Engineer: The target is a protein-glutamate methylesterase from Syntrophoarchaeum: MQAERVIAIGASTGGLVALKEILSQLPDNIGAAVIIVQHMPSFIAKSIVTTLNEISKLPVKLAEDGDILEENTVYLAPGGERHVVVENGRIRLVDGDKVNFCRPSVDVMMESIAREFGPRVVGAILTGMGHDGARGIAAIKERGGVTIAQDKVTSAVFGMPKAAIETGKVDHVMPSYRIASAIMDALGGQRYT

The starting design is an 89-residue minibinder: GLSFLEALSEEEKERFIDWMAQRIVNAMRQELGFPEIDLSEEEIDAYVEEYARYVIAVYGGGFEDPGEVRRRVFERARRRLLELRRAAR

The two are predicted to dock like this:
């Protein structure tokens, strides 16, 4: 069933541990699509999908160009030199310059999702080096979505979450083990707003 | 679990080490404005050492010798940063 609500997650160094913790807690009927940009070299992408599927109740796949964005499905950006955007409810893998020295970039993905889904987005920025995702989280908030950042204590590297928090556009700063519940609370709140 | 790193070929492990070093380089460029804002070699070394420790704390368990991988990440990141510094002058 084509998704009307989207969970958008950006991560880098230390992100896989946090992602496993989050995905292990999300129910198989979350009622949203999940899109993840985890900074990684493309040649490990299949192994990451396998690892996430071992613990996730939601099926995890590598995003493919033209994929319909479906509820209760996790789409991992495949890495490898193209950005991920969403246009007309479909994933598009697009060429472009690096953004924040990243391709794919969390910013590119999140800004696209904010434009497409507006207030129906929950965005989360997890542990990582650098600042990728700060513009994306701000865009989500400005379009009425809910925004979450991983806290300092549980971050392997408090770079990306710190940059997101410094925008002033993060609603909730959470330890990694509480981010799934924060996402579910945000989705419950969106239903009537 | 980082068992996917243990399954990598030696060539893939080398590519992953290069990728880790490049992440540190990219972070320094974003966070400190390097090389537009110049830094001493001592400042470069301190930053790279700190971030090499972070990277190895996350990924080191996937390698037989995390201490050696840390040194290689440090050396590659440092070399690239010094090259950027020279190119900017």
């Amino acid at each position: 069933m084509q998704a009307e609500r989207v969970i958008a997650i950006g991560a880098s160094t230390g992100g896989l541990v946090a992602l496993k913790e989050i995905l292990s807690q999300l129910p198989d009927n979350i009622g949203a699509a999940v899109i993840i940009v985890q900074h990684m070299p493309s040649f490990i992408a299949k192994s990451i999908v396998t690892t996430l599927n071992e613990i996730s109740k939601l099926p995890v796949k590598l995003a493919e160009d033209g994929d319909i964005l479906e509820e209760n499905t996790v789409y991992l950006a495949p890495g490898g030199e193209r950005h991920v955007v969403v246009e007309n409810g479909r994933i598009r893998l697009v060429d472009g310059d690096k953004v924040n020295f990243c391709r794919p970039s969390v910013d590119v993905m999140m800004e696209s999702i904010a434009r497409e889904f507006g207030p129906r987005v929950v965005g989360a920025i997890l542990t990582g080096m650098g600042h990728d995702g700060a513009r994306g989280i701000a865009a989500i908030k400005e379009r009425g979505g809910v925004t979450i950042a991983q806290d300092k204590v549980t971050s392997a590297v408090f770079g990306m979450p710190k940059a997101a928090i410094e925008t002033g556009k993060v609603d909730h700063v959470m330890p990694s083990y509480r981010i799934a519940s924060a996402i579910m609370d945000a989705l419950g709140g969106q239903r009537y707003t | 679990g980082l068992s996917f790193l243990e399954a990598l070929s030696e060539e893939e492990k080398e590519r992953f080490i290069d990728w880790m070093a490049q992440r540190i380089v990219n972070a320094m460029r974003q966070e400190l404005g390097f090389p537009e804002i110049d830094l001493s070699e001592e400042e470069i070394d301190a930053y790279v050492e700190e971030y090499a420790r972070y990277v190895i704390a996350v990924y080191g368990g996937g390698f037989e010798d995390p201490g050696e991988v840390r040194r290689r990440v440090f050396e590659r990141a440092r070399r690239r940063l010094l090259e950027l510094r020279r190119a900017a002058r």

Where do they meet?

Analyst: The binder's F4, L8, E12, R15, F16 and W19 cover a largely hydrophobic target patch that includes L16, M40, P41, F43 and I44. Further along binder helix 2, residues 23 to 31 reach target H39 and the loops carrying N100, F101 and M129 to H131. Helix 3 meets target T13, G14, M129 and V157. Each effect reflects how a prediction model rates the interface, so structures and outcomes alike are computed, not measured.

Engineer: What does F16H, in binder helix 2, do?

Analyst: It brings a large predicted loss. F16 rests against target P41 and F43, and with histidine the binder has no reliable placement. Histidine is also a ring, but smaller and more polar, which probably suits this nonpolar surface poorly.

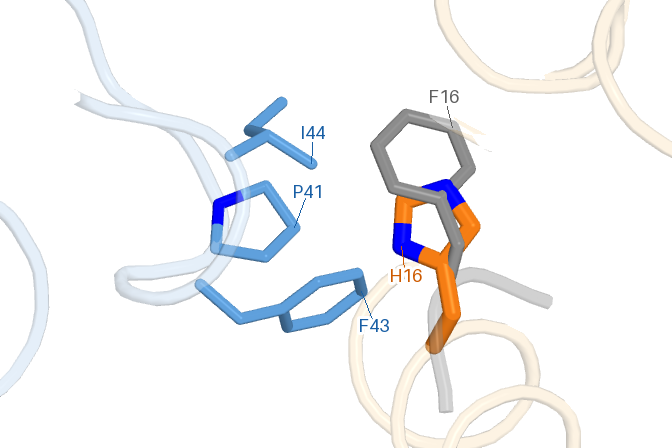
F16H is shown with the old side chain in gray, the new one in orange, and target P41, F43 and I44 in blue. Each close-up shows one of several predicted models, with close polar atoms joined by dashes; the text follows the consensus of the predictions, so the two can differ.

Engineer: And Y51K, in helix 3?

Analyst: Predicted affinity rises, and this becomes the best design so far. Tyrosine and lysine both lie against target M129, so the contacts don't explain the gain. Lysine's carbon stem can provide nonpolar contact without a ring. Later variants carry K51.

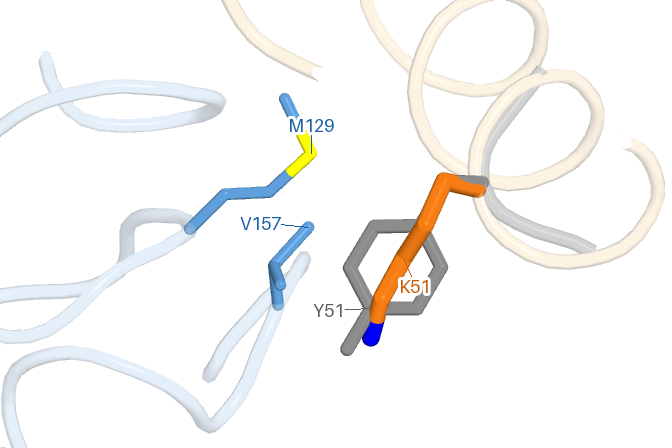
Y51K is shown beside target M129 and V157.

Engineer: How does R29Y fare in helix 2?

Analyst: The modelled interaction gets weaker, so R29 stays. Both side chains contact target F101, leaving the cause unclear. Offering an aromatic partner to a target ring does not automatically improve a design.

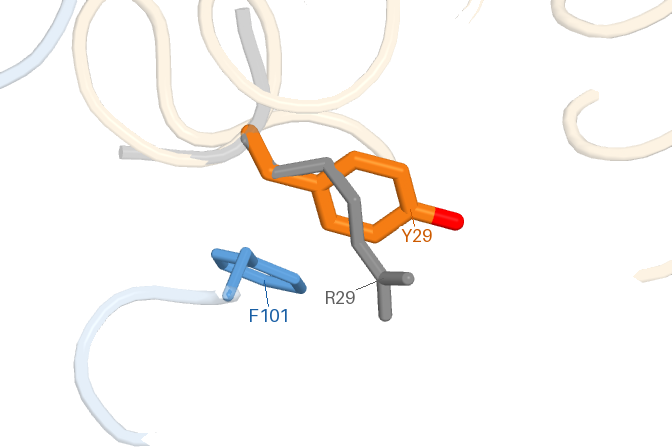
R29Y appears next to target F101.

Engineer: What about I24A, in the same helix?

Analyst: Predicted binding is about the same. Isoleucine sits against target M129, whereas alanine only grazes it, and binder F4 also loses its contact with target S47. Neither contact seems to contribute much here. With no gain, I24 is kept.

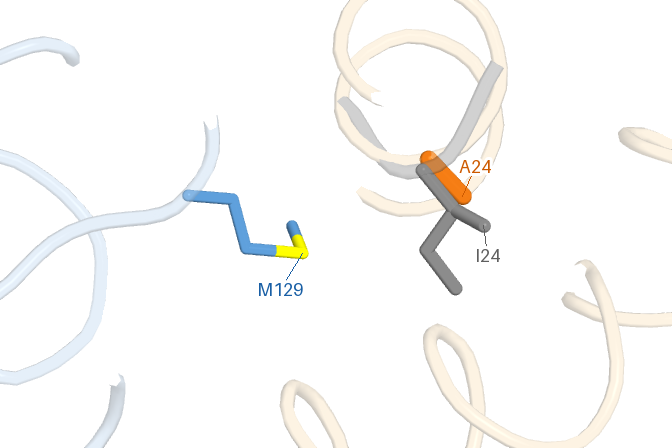
I24A is drawn with target M129.

Engineer: What happens with L8F, in the loop after helix 1?

Analyst: The predicted effect is negative. In the best design so far, leucine contacts target F43, while phenylalanine reaches both F43 and I44. The bulkier, rigid ring may fit less comfortably despite touching more of the target. L8 stays.

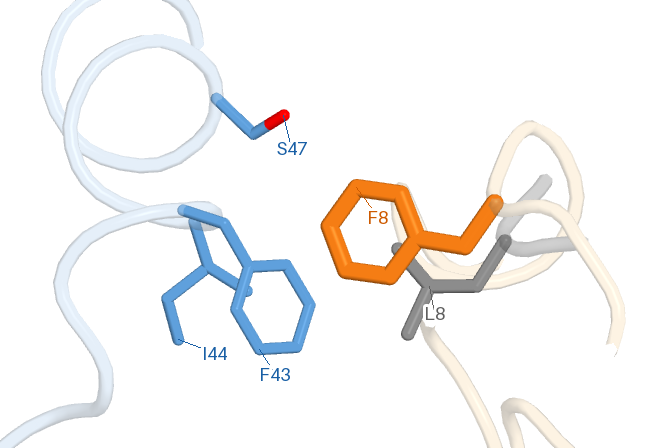
L8F is shown near target F43, I44 and S47.

Engineer: And E12F, early in helix 2?

Analyst: Predicted affinity falls sharply. E12 lies against target F43, but the variant yields no trustworthy arrangement of the complex, so its contacts can't be read. Glutamate may suit this spot by offering its carbon stem to the ring while its charge stays in water.

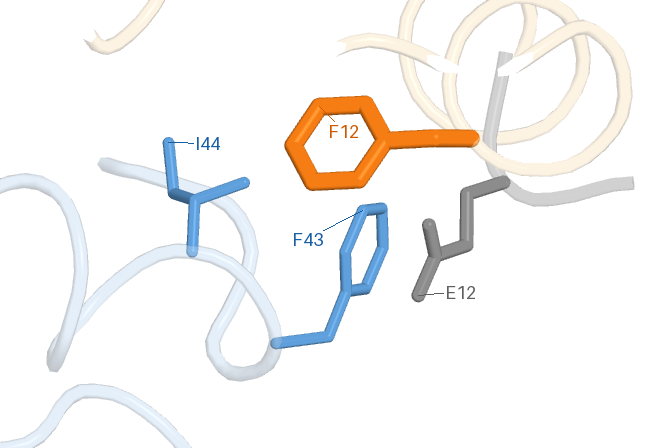
E12F appears with target F43 and I44.

Engineer: What does V58T do in helix 3?

Analyst: It is predicted to weaken binding. Valine fits against target T13 and G14, while threonine only brushes those residues and A156. The two side chains are similar in size, so the likely cost is trading a methyl group for a hydroxyl that gains no hydrogen bond to the target. V58 is retained.

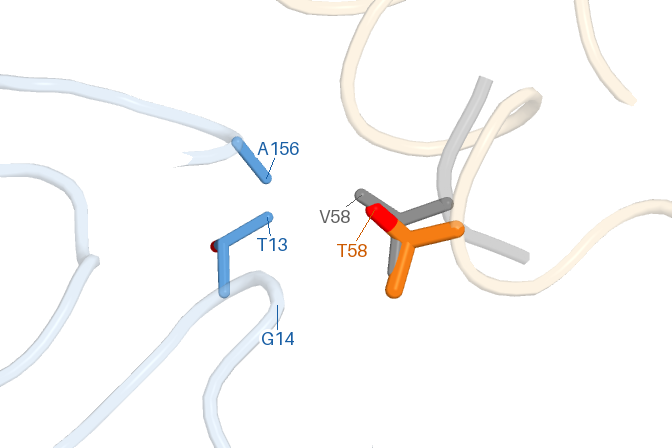
V58T is drawn beside target T13, G14 and A156.

Engineer: Suppose L2F, E12L, F16M and Y59Q come together.

Analyst: The predicted loss is large, and none is kept. Beforehand, binder L2 in the opening loop grazes target L16, E12 and F16 meet target F43, F16 also meets P41, and Y59 in helix 3 skims target S12 to G14. The variant cannot be placed reliably. Disturbing positions 12 and 16 is a plausible cause, given their single changes, but this combination isolates nothing.

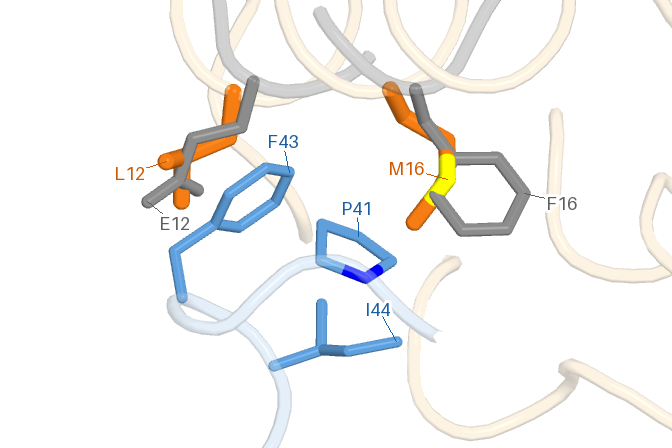
F16M and E12L are shown with target P41, F43 and I44.

Engineer: How about R15V, in helix 2?

Analyst: The predicted effect is neutral. Valine keeps the contact that arginine makes with target F43, suggesting that neither the length nor the positive charge is essential. The design continues with R15.

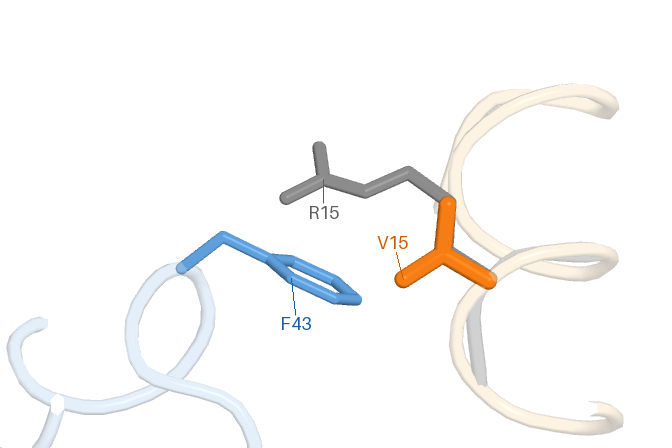
R15V appears beside target F43.

Engineer: What comes of F4Q, in helix 1?

Analyst: The modelled interaction gets much weaker. F4 nestles among target L16, I44 and S47, all in helices, and with glutamine no dependable binding geometry emerges. A polar amide probably cannot replace a broad hydrophobic ring there, so F4 stays.

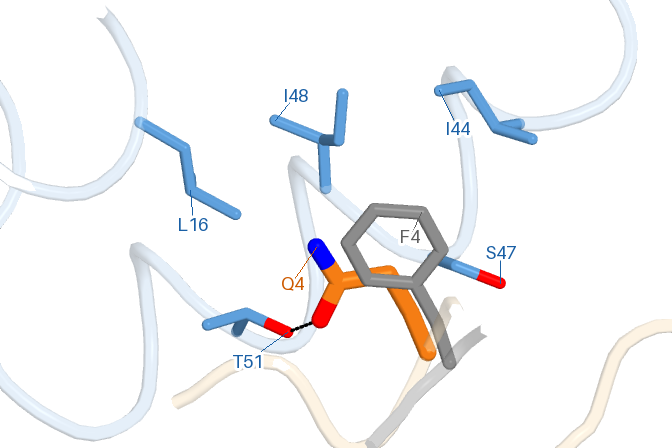
F4Q is shown among target L16, I44, S47, I48 and T51.

Engineer: And N26I, in helix 2?

Analyst: Predicted affinity is essentially unchanged. Asparagine touches target F101 and hydrogen-bonds to its backbone; isoleucine keeps the touch without the bond. Either that bond is worth little or nonpolar contact compensates for it. N26 remains.

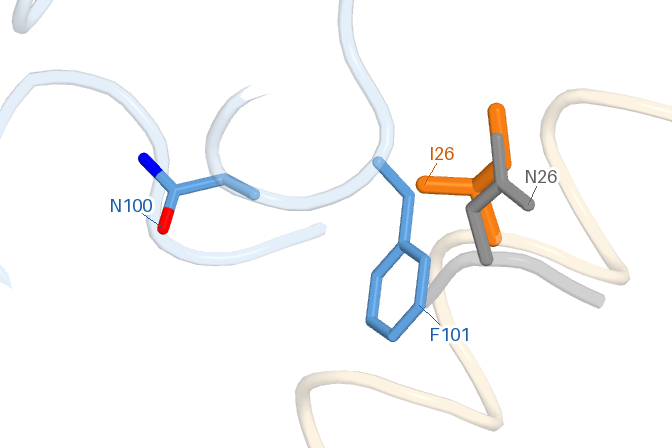
N26I is drawn with target N100 and F101.

Engineer: What does Q30E do, near the end of that helix?

Analyst: It gives a predicted loss and is dropped. Glutamine hydrogen-bonds to the backbones of target N100 and H131, and to the H131 side chain. Glutamate keeps the H131 bonds but loses its hold on N100 and its contact with G130. Unlike an amide, its carboxylate cannot donate a hydrogen bond, and nearby target D132 may repel it. Binder R23 also gains a bond to the target M129 backbone and loses packing with H39, so the cause may not be purely local.

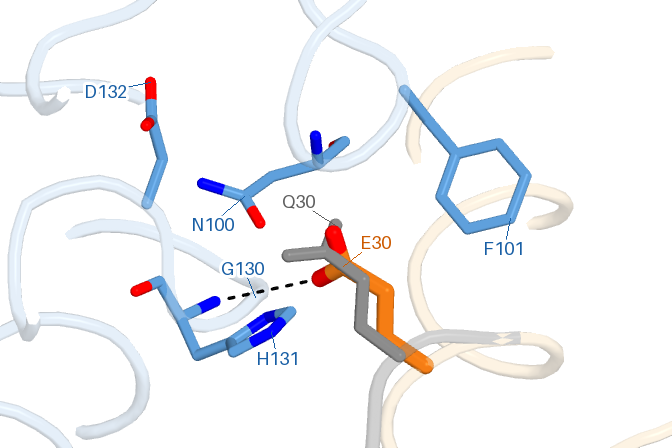
Q30E appears with target N100, F101, G130, H131 and D132.

Engineer: What if helix 2 takes R15K, A27G, R29Y and E31I at once?

Analyst: The predicted effect is strongly negative. R15, A27 and R29 contact target F43, M129 and F101 respectively, and E31 hydrogen-bonds to the target G130 backbone. The variant's position on the target is uncertain. Glycine can destabilize a helix, isoleucine's side chain cannot make that bond, and R29Y is unfavorable alone, but their shares can't be separated. All are discarded.

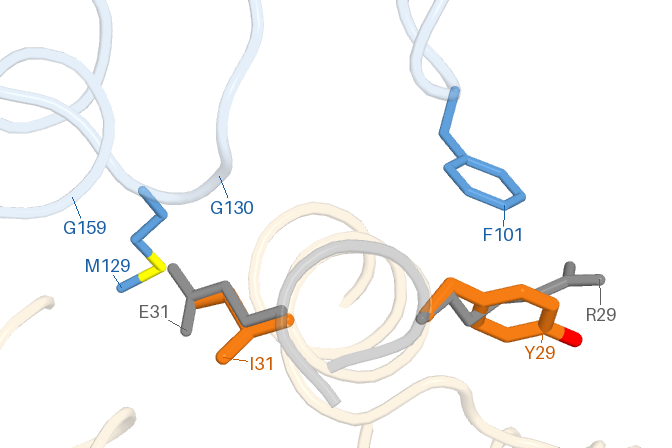
E31I and R29Y are shown with target F101, M129, G130 and G159.

Engineer: How does R23M fare, in the middle of helix 2?

Analyst: It brings a large predicted gain. Arginine touches and hydrogen-bonds to target H39, while methionine settles against target M129 instead. Binder F4 also loses its contact with target S47. A flexible, nonpolar side chain plausibly suits the target methionine and avoids the cost of partly burying a charge, outweighing the lost bond. The best design so far now carries M23 and K51.

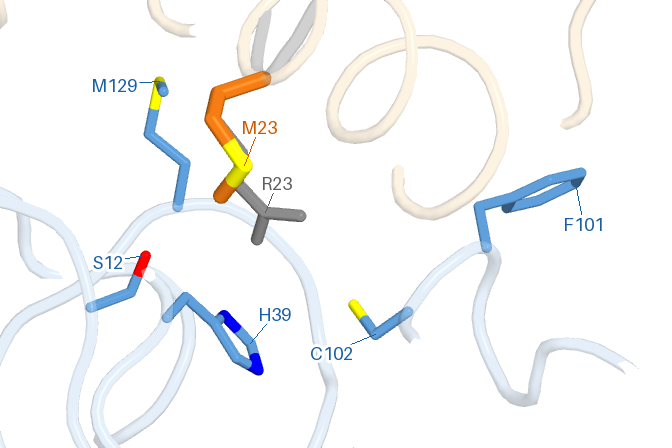
R23M is drawn among target S12, H39, F101, C102 and M129.

Engineer: What about Q30N, Y54L, G61E and R85K together?

Analyst: The set is predicted to strengthen binding, and all four join the best design so far. N30 keeps the backbone hydrogen bond to target H131 and still contacts N100 and F101, but lacks the G130 contact and the backbone bonds to N100 and D132 that Q30 has at this stage. In helix 3, L54 meets target V157 as tyrosine does. Positions 61 in helix 3 and 85 in helix 4 make no consistent target contact before or after, and binder F4 regains target S47. No single change can take the credit.

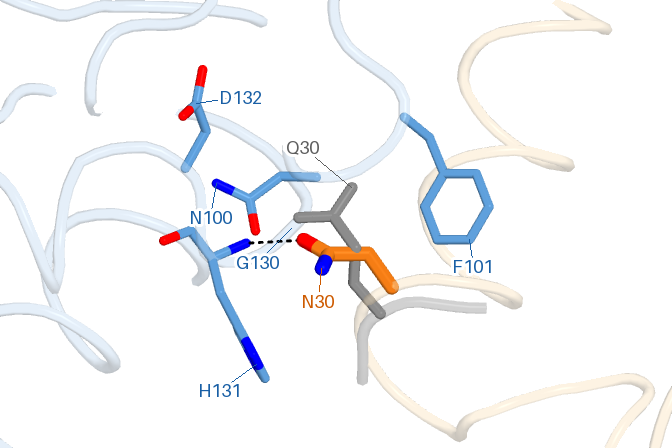
Q30N is shown beside target N100, F101, G130, H131 and D132.

Engineer: And F4S, F16M, N26M and E31Q as a set?

Analyst: Predicted affinity falls steeply, so none carries forward. F4 contacts target L16, I44, S47 and I48, while serine retains only S47. M16 keeps target P41 but loses F43. M26 gives up the bond to the target F101 backbone while extending to C102 and M129, and Q31 still touches target G130 but loses the backbone bond there and the H131 contact. Binder N30 gains a bond to the target N100 backbone. Removing the aromatic rings probably outweighs the added contacts, consistent with the single changes at positions 4 and 16, though this variant cannot establish that.

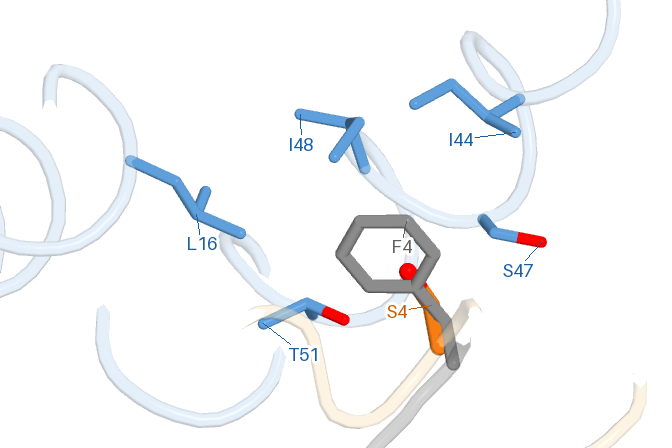
F4S appears with target L16, I44, S47, I48 and T51.

Engineer: What does L54K do in helix 3?

Analyst: The modelled interaction holds about level. Lysine lies against target V157, as leucine and tyrosine do, so the position seems to accept varied side chains with enough carbon to reach it. L54 stays.

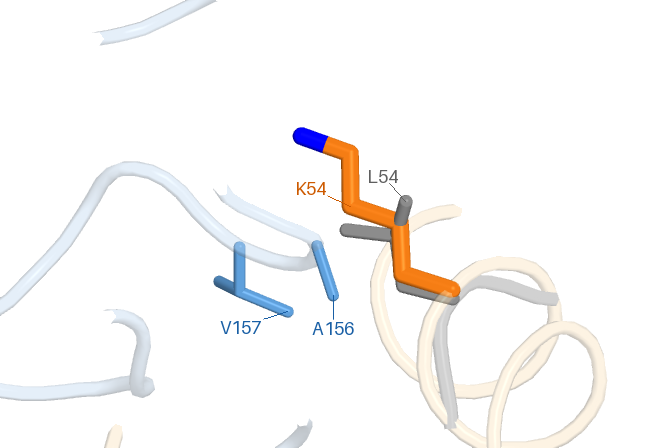
L54K is drawn next to target A156 and V157.

Engineer: How does the combination of L2I, R15F, N30H and V58R fare?

Analyst: It is predicted to weaken binding greatly. Before the changes, L2 contacts target L16, R15 meets target F43, N30 engages target N100, F101 and H131, and V58 fits against target T13 and G14. Afterwards there is no credible placement to inspect. A long, charged arginine may be hard to accommodate at position 58, but any of the changes could contribute.

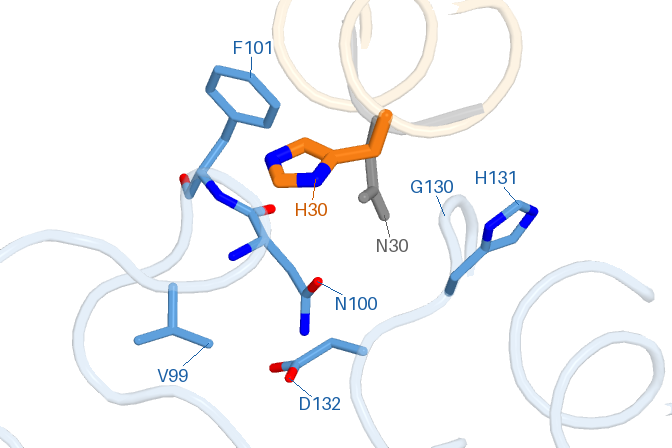
N30H is shown with the variant laid onto the earlier design's pose, beside target V99, N100, F101, G130, H131 and D132.

Engineer: Which design is best overall?

Analyst: The one carrying R23M, Q30N, Y51K, Y54L, G61E and R85K. Its modelled interaction is much stronger than the starting design's, and its interface is predicted with confidence. Its sequence is: GLSFLEALSEEEKERFIDWMAQMIVNAMRNELGFPEIDLSEEEIDAYVEEKARLVIAVYGEGFEDPGEVRRRVFERARRRLLELKRAAR

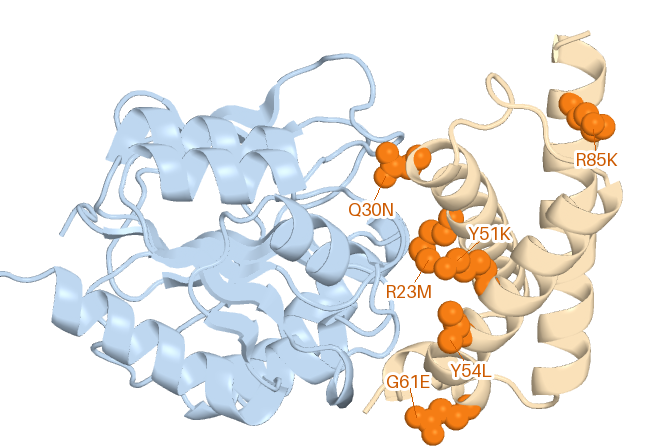
The whole final complex is shown with the target in pale blue, the binder in pale orange, and side chains that differ from the start as orange spheres.

Engineer: So what does this target want from a binder?

Analyst: The predictions favor phenylalanines at binder positions 4 and 16, covering target L16 and the patch from P41 to I48, with leucine at 8 and glutamate at 12 alongside. W19 also sits there, though no variant tests it. They favor methionine over arginine at 23, against target M129, and small, nonpolar valine at 58, against target T13 and G14. At 30 they prefer a neutral amide that can hydrogen-bond to the target H131 backbone, and at 51 lysine over tyrosine. Positions 15, 24, 26 and 54 tolerate the single changes tried.

They argue against polar replacements at 4, 16 and 58, a negative charge at 30, and new aromatic rings at 8, 12 or 29. On this target, the predictions reward a side chain suited to its own patch more reliably than extra bulk or extra hydrogen bonds.